The target is a bacterial permuted papain-like amidase of the YaeF/YiiX, C92 family; the sequence here may be one domain of it.

Target sequence: MKHKYIYLIFTKTGTWLSSLIYTFSQTKYVHASISFDNKFTKMYSFGRTNPENPFSGGFVEENLYEGVYRKFSKCECLIYQVRVTEDQYFSLQEQVENFKKEKDKYKYNFIGLFGVLLNMPIKRKNHYFCSQFVSELLMNSNIFNYEKVPELISSNELLAIENKEIIYEGFINQCYRVPGLKGMANVVMEF

The binder is a 63-residue minibinder with two helices joined by a loop.

Starting binder: SEAEAQAEEARDEVLMKAVSKYAVKYLKAKGFSDAQVGMFVSAFKFLYRMEILTDRAERKAKQ

Structure prediction before any mutation:
């Protein structure tokens, strides 16, 4: 059976919303995204769509080396490499492509995020929060089995995914390539 | 449609009130202070209202 790798990227920023979530859930990495390669210049999730409006949100394509992660030097990440089958890999890609085609109809599920903190599932049409999106994709592809529905799954619960290896944990400004932790710590890449 | 949007907003308003009431009970039972509970509920209501306003504005821009 042929295998491929996907990557789960868990990040921590210093935003007031991140601080609120930490206060009530003790979740260190409040944001989660998925990538199909180890460059992390194309990571998919739900987040802020307008950097000037903190209440604007939806489906986003993120770059670990740009935006908020470049602006704030103390951002941290945890990166999992997850082994999947070829069919699972392409199932995930197809799902992401469907979101891309209609990205403008999707919005961030701020209300649902508070539902997670209260153990109250709040599902809203075309609204997702980051871990809801990631867990739904993974569960639809039979990569992640969990007893909660996606609208109750936090980033902490995604850490329970099987067939994973940690390939980096630390400050994002020290994460340029991830074939191994040794290489990441000693490589300064010009981007 | 406009009728569907108005029905969704009415449901969302009822949901906001129900979640707020539940949050007070839930967080107090978990041992959070009155100040923390107040901060949570205030943040929730603020974001909820902003989310409704943002969704409405974005739908108008797409029409």
């Amino acid at each position: 059976m042929k295998h491929k790798y996907i990557y789960l990227i868990f990040t921590k920023t210093g935003t007031w919303l991140s601080s609120l979530i930490y206060t009530f859930s003790q979740t260190k990495y409040v944001h989660a995204s998925i990538s199909f390669d180890n460059k992390f210049t194309k990571m998919y999730s739900f987040g802020r769509t307008n950097p000037e409006n903190p209440f604007s949100g939806g489906f986003v394509e993120e770059n670990l080396y740009e935006g908020v992660y470049r602006k704030f030097s103390k951002c941290e990440c945890l990166i999992y490499q997850v082994r999947v089958t070829e069919d699972q890999y392409f199932s995930l890609q197809e799902q992401v492509e469907n979101f891309k085609k209609e990205k403008d109809k999707y919005k961030y599920n701020f209300i649902g995020l508070f539902g997670v903190l209260l153990n109250m599932p709040i599902k809203r049409k075309n609204h997702y929060f980051c871990s809801q999106f990631v867990s739904e994709l993974l569960m639809n592809s039979n990569i992640f089995n969990y007893e909660k529905v996606p609208e109750l799954i936090s980033s902490n619960e995604l850490l329970a995914i099987e067939n994973k290896e940690i390939i980096y944990e630390g400050f994002i400004n020290q994460c340029y390539r991830v074939p191994g932790l040794k290489g990441m710590a000693n490589v300064v890449m010009e981007f | 449609s406009e009728a569907e949007a108005q029905a969704e907003e009415a449901r969302d308003e009822v949901l906001m009130k129900a979640v707020s009431k539940y949050a007070v009970k839930y967080l107090k039972a978990k041992g959070f202070s009155d100040a923390q509970v107040g901060m949570f509920v205030s943040a929730f209501k603020f974001l909820y209202r902003m989310e409704i306003l943002t969704d409405r504005a974005e739908r108008k821009a797409k029409q």

The site on the target combines hydrophobic helix residues, including W16, L20, F24, F110, I111, F114 and L118, with loop residues such as F55, K107, M120, R124 and H127. All structures and outcomes here are computed predictions, untested at the bench.

Every swap is in the binder. Each mutant is built on and compared with the reference, the best design so far, beginning with the starting binder.

## V19L and F40W

Would V19L with F40W make the binder better?

Result: Probably not; predicted binding is worse, and both are dropped. Position 19 on helix 1 still meets target M120, and position 40 on helix 2 still sits among target F24, F114, L117 and L118. Tryptophan may be too bulky there, but the partners are unchanged and either swap could be responsible.

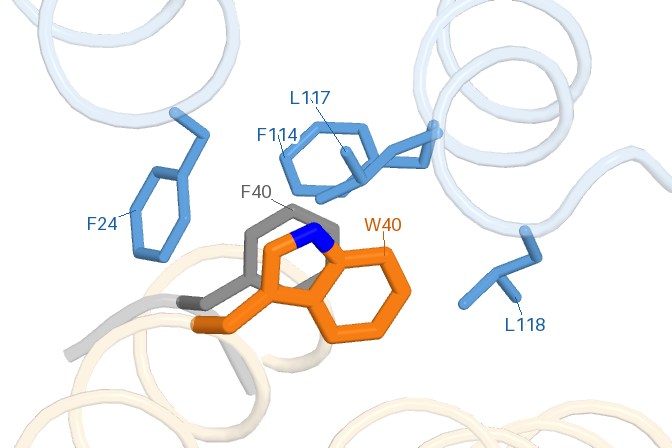
F40W among target F24, F114, L117 and L118, with the old side chain gray, the new one orange and target residues blue. Dashes in these pictures mark polar contacts in a single prediction; the text follows the consensus of the predictions, so the two can differ.

## V37I

Is V37I something we'd regret ordering?

Result: Not really; modelled binding is about the same, and valine stays. Neither side chain keeps steady contact with the target from this helix 2 position, so the extra carbon presumably has nothing to rest against.

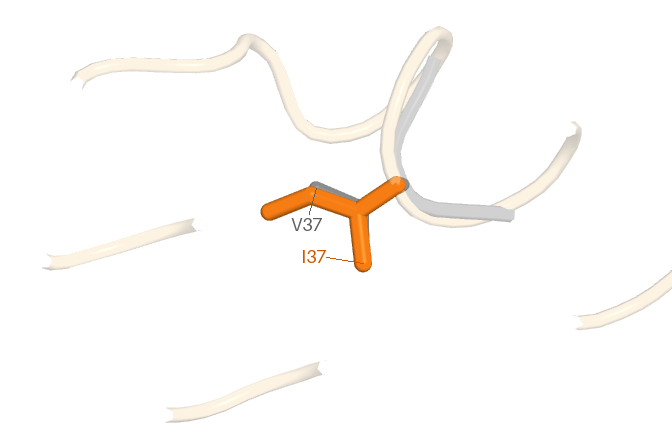
V37I, with no target residue near enough to draw.

## Y48S

What happens to binding when the binder carries Y48S?

Result: Binding is predicted to improve greatly, and this mutant becomes the reference. On helix 2, tyrosine presses against target I111, whereas serine only grazes it. Binder L15 picks up target R124, while binder M39 and A43 lose target L20.

How can less contact help? One reading is that the large ring crowds I111, and a small side chain lets the surfaces settle together.

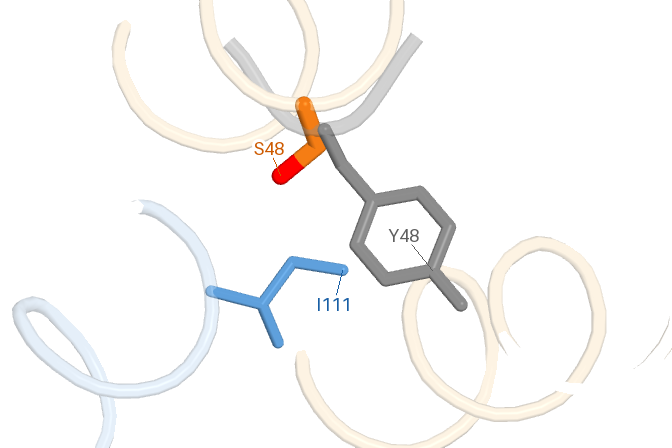
Y48S beside target I111.

## L47V

Does L47V make the binder hold the target better?

Result: Yes, predicted binding goes up, and the swap joins the reference. On helix 2, leucine contacts target W16, F55 and F114; valine keeps these and adds F110. Binder M39 also regains target L20. The shorter, branched side chain may fit this aromatic cluster more snugly while remaining hydrophobic.

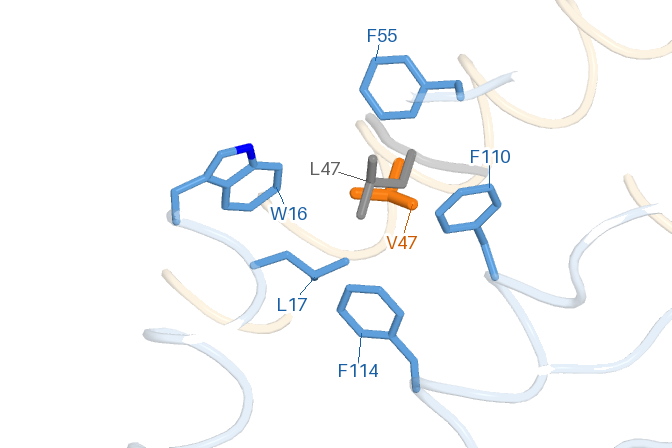
L47V with target W16, L17, F55, F110 and F114.

## M16V and V19M

Would M16V with V19M improve the binder?

Result: Probably, yes; computed binding improves, and both helix 1 swaps enter the reference. Binder M16 has no steady partner, but V16 meets target I111. Binder V19 touches only target M120, while the longer M19 also reaches I111 and I122.

This hydrophobic coverage plausibly outweighs contacts lost by binder L15, Y22 and A43. Because the swaps arrive together, neither can take the credit alone.

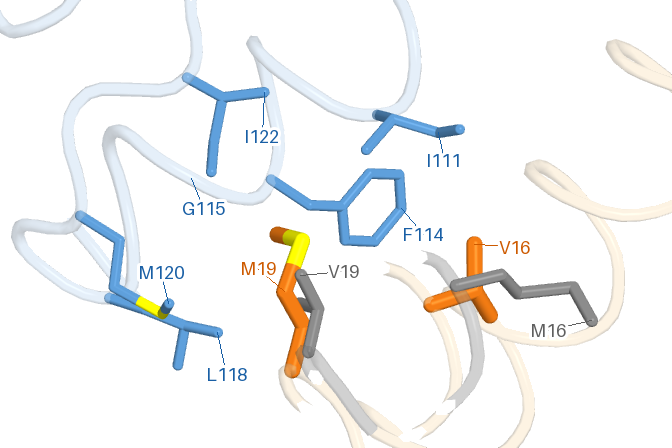
M16V and V19M near target I111, F114, L118, M120 and I122.

## K62I

As far as binding goes, would we regret K62I?

Result: Not really; the prediction stays level, and lysine is kept. At the end of helix 2, it only brushes target D104, and isoleucine has no lasting partner, so little seems to be at stake. Binder Y22 gains target L118 without evident benefit.

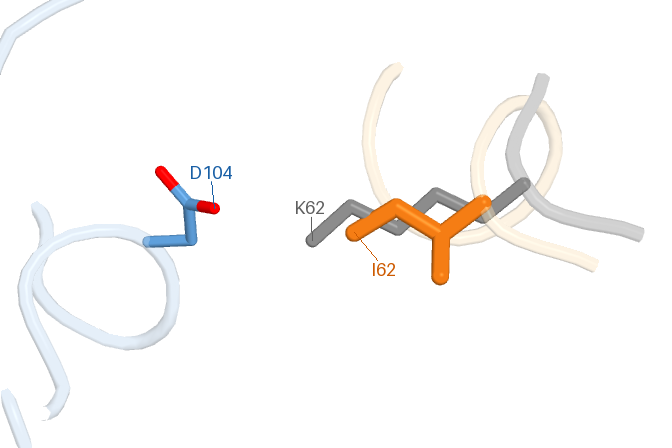
K62I near target D104.

## D55N

What does D55N do to binding?

Result: Predicted binding holds steady, and the reference stands. Aspartate and asparagine each hydrogen-bond from helix 2 to target H127. The neutral amide preserves that bond, which suggests the negative charge is dispensable here.

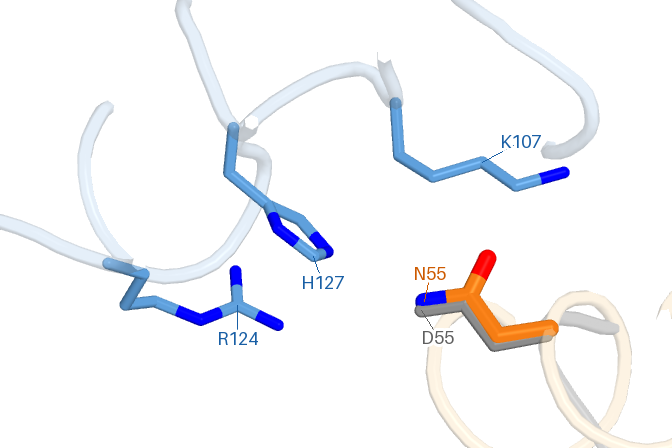
D55N with target K107, R124 and H127.

## F32Y

Does F32Y strengthen binding?

Result: No, it is predicted to stay about the same, so phenylalanine remains. Either ring in the binder's loop lies against target F24, and tyrosine adds a hydrogen bond to that residue's backbone. The new bond may simply repay the cost of giving up bonds to water.

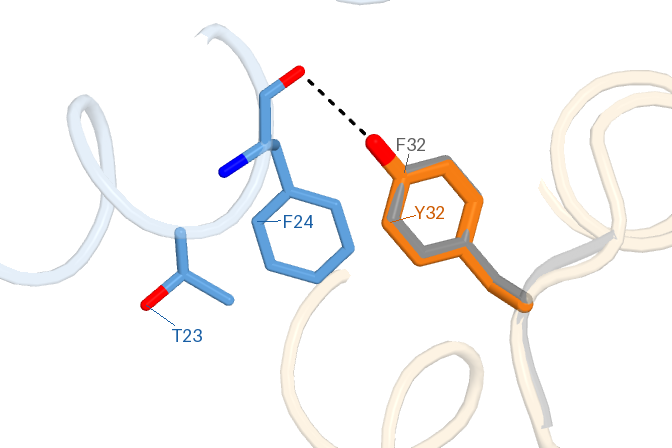
F32Y beside target T23 and F24.

## L27P

Would L27P make a better binder?

Result: Probably not; modelled binding is worse, and leucine stays. From helix 1, leucine bridges target F24 and L118, while proline just skims L118. Binder A23 loses target L118 and binder F44 loses target I111, although binder M19 and Y26 gain contacts. Proline lacks the backbone hydrogen that helices use for bonding, so distortion may compound the lost packing.

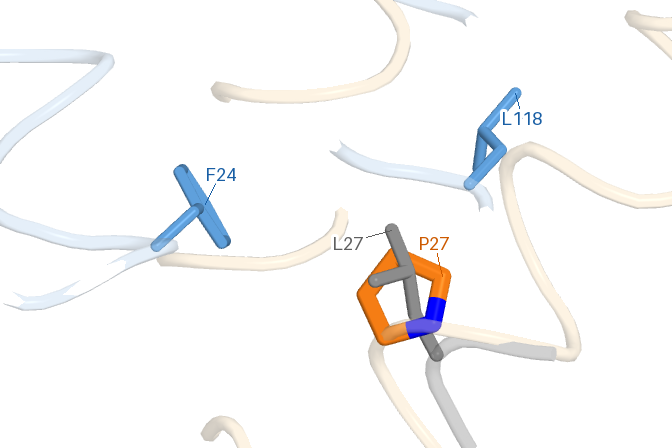
L27P with target F24 and L118.

## D55N and R56E

Is D55N with R56E an order we'd regret?

Result: Not really; expected binding is unchanged, and neither is kept. On helix 2, N55 retains the hydrogen bond to target H127 and adds contact with K107, while binder D12 meets target I111. Position 56 has no steady partner with either charge, which may explain why reversal is tolerated.

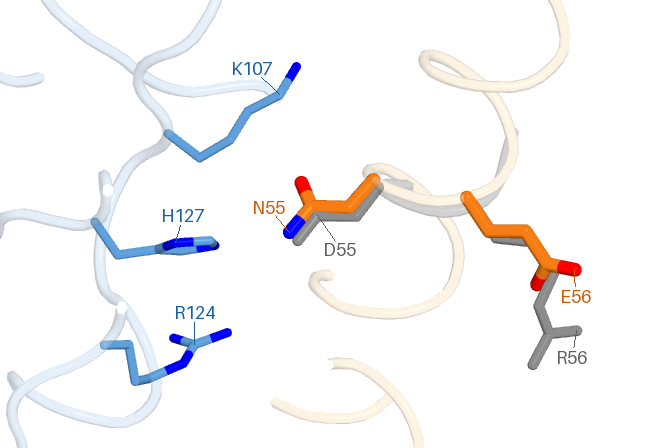
D55N and R56E with target K107, R124 and H127.

## T54V

How does binding respond to T54V?

Result: It stays level in the prediction, and threonine remains. Valine has a similar shape but no hydroxyl, so this helix 2 position loses its hydrogen bond to target N53 while still resting on F55 and S56. Binder A43 gains target W16. The bond may be worth little, or that gain may offset it.

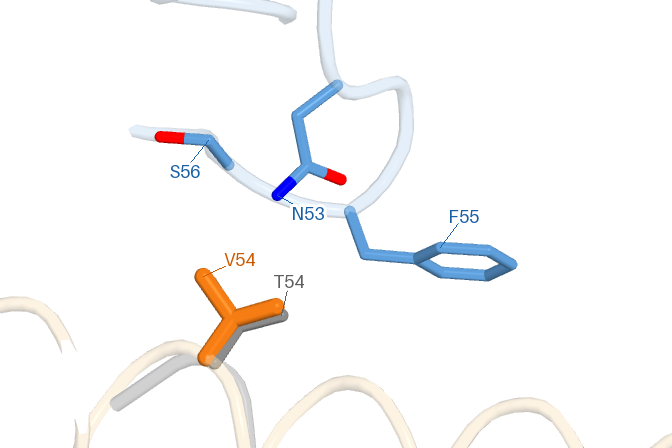
T54V beside target N53, F55 and S56.

## F44R

Does F44R help the binder grip the target?

Result: No, it is predicted to bind worse and is set aside. Phenylalanine on helix 2 covers target I111 and F114; arginine keeps only F114. Placing a charge against this oily patch is probably costly, and new contacts from binder E8, D12 and M19 apparently cannot compensate.

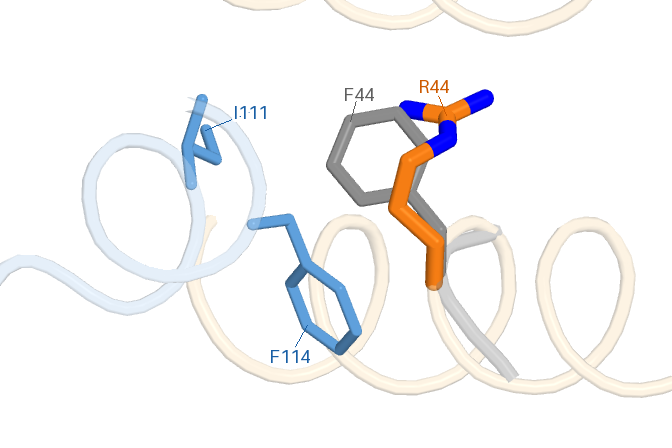
F44R against target I111 and F114.

## E58R

Would the binder be better with E58R?

Result: Probably not; computed binding looks unchanged, and glutamate stays. On helix 2, it forms a salt bridge with target K107 and a hydrogen bond with S56. Arginine instead bonds to the backbone of target G57 and Y106, while binder D55 picks up target K107. One polar arrangement seems to substitute for another.

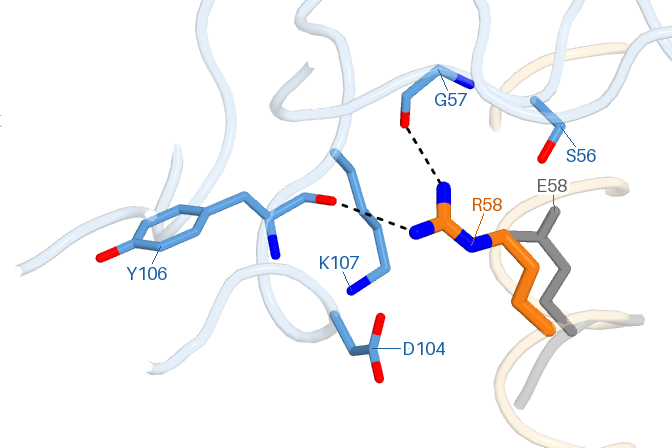
E58R with target S56, G57, D104, Y106 and K107.

## F32S

Would we be sorry to have ordered F32S?

Result: Not really; predicted binding is about the same, and the reference holds. The loop's phenylalanine leans on target F24, which serine hardly reaches. Since tyrosine is also neutral here, this ring contact seems to contribute little.

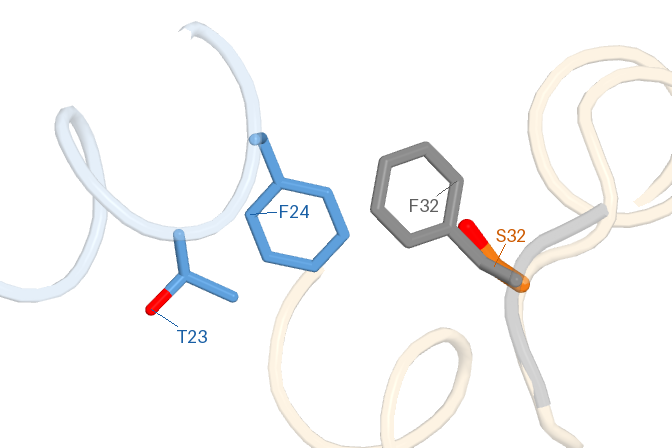
F32S near target T23 and F24.

## E8D and Y26F

What happens to binding with E8D and Y26F together?

Result: Modelled binding stays level, and neither helix 1 swap is carried forward. Either acid at position 8 makes only glancing contact with target K125. Either ring at position 26 lies on target L118 and N119, suggesting that the hydroxyl is unnecessary.

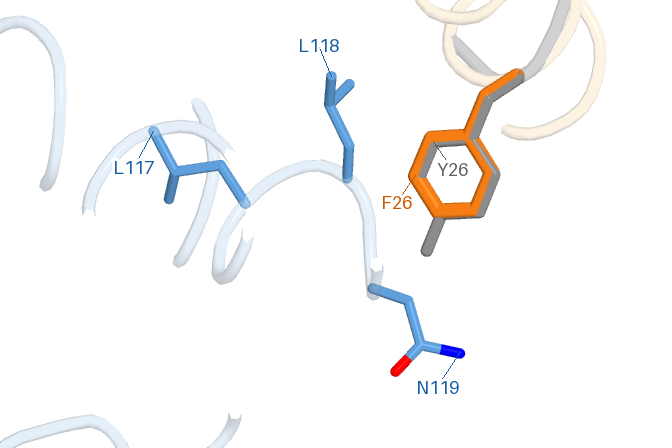
Y26F with target L117, L118 and N119.

## D55E and K62R

Do D55E and K62R tighten binding?

Result: No, the prediction is about the same, and both helix 2 swaps are left behind. The longer E55 keeps the hydrogen bond to target H127 and now also nestles against it and K107. Position 62 trades a faint touch on target D104 for a place near the like-charged K107. Small gains and repulsion could cancel, or both could be negligible.

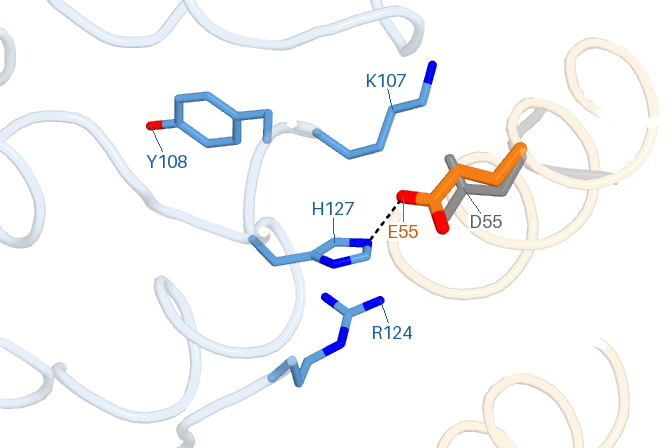
D55E among target K107, Y108, R124 and H127.

## T54A and D55N

Would we regret ordering T54A with D55N?

Result: Not really; binding is expected to be unchanged, and the reference stays. On helix 2, alanine gives up the hydrogen bond to target N53 but still contacts F55 and S56. Binder N55 keeps its bond to target H127 and adds contact with K107. As with T54V, the hydroxyl appears optional.

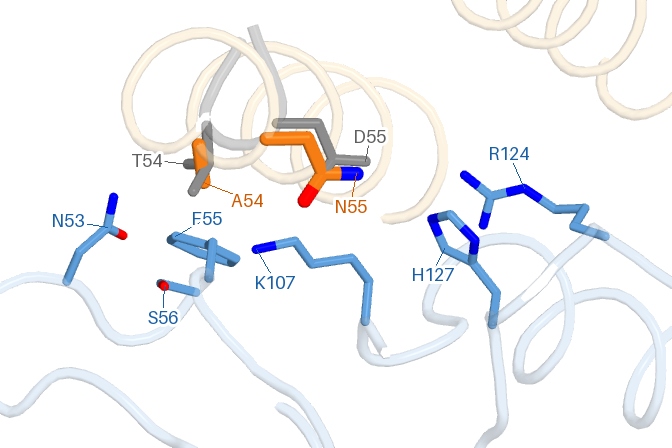
T54A and D55N with target N53, F55, S56, K107, R124 and H127.

## What this target wants

The best design carries M16V, V19M, L47V and Y48S. It is predicted to bind far better than the start, and its interface is modelled with confidence.

Final binder: SEAEAQAEEARDEVLVKAMSKYAVKYLKAKGFSDAQVGMFVSAFKFVSRMEILTDRAERKAKQ

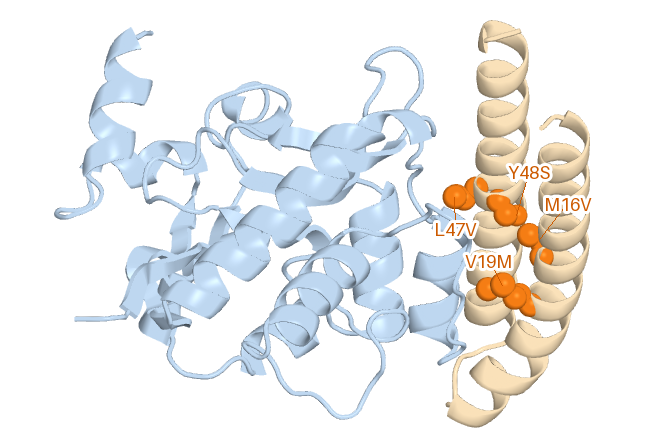
The final complex, with the target pale blue, the binder pale orange and side chains that differ from the start as orange spheres.

The predictions favor a closely fitted hydrophobic face. On binder helix 2, that means a small serine at 48 beside target I111, the largest single gain, and a compact valine at 47 among the target's aromatic rings. They also favor keeping binder F44 over target I111 and F114, and probably binder F40. On helix 1, they favor leucine at 27 between target F24 and L118, and valine at 16 paired with methionine at 19, together covering target I111, M120 and I122.

Binder E51 bonds to the backbone of target F110 and I111 and forms a salt bridge with R124, though no mutant tests its importance. Binder positions 32, 54, 55, 58 and 62 tolerate the swaps tried, and extra polar contacts there bring no clear predicted gain.

The predictions argue against a bulky tyrosine at binder position 48, a charged arginine at 44, a helix-breaking proline at 27, and the combination of V19L with F40W.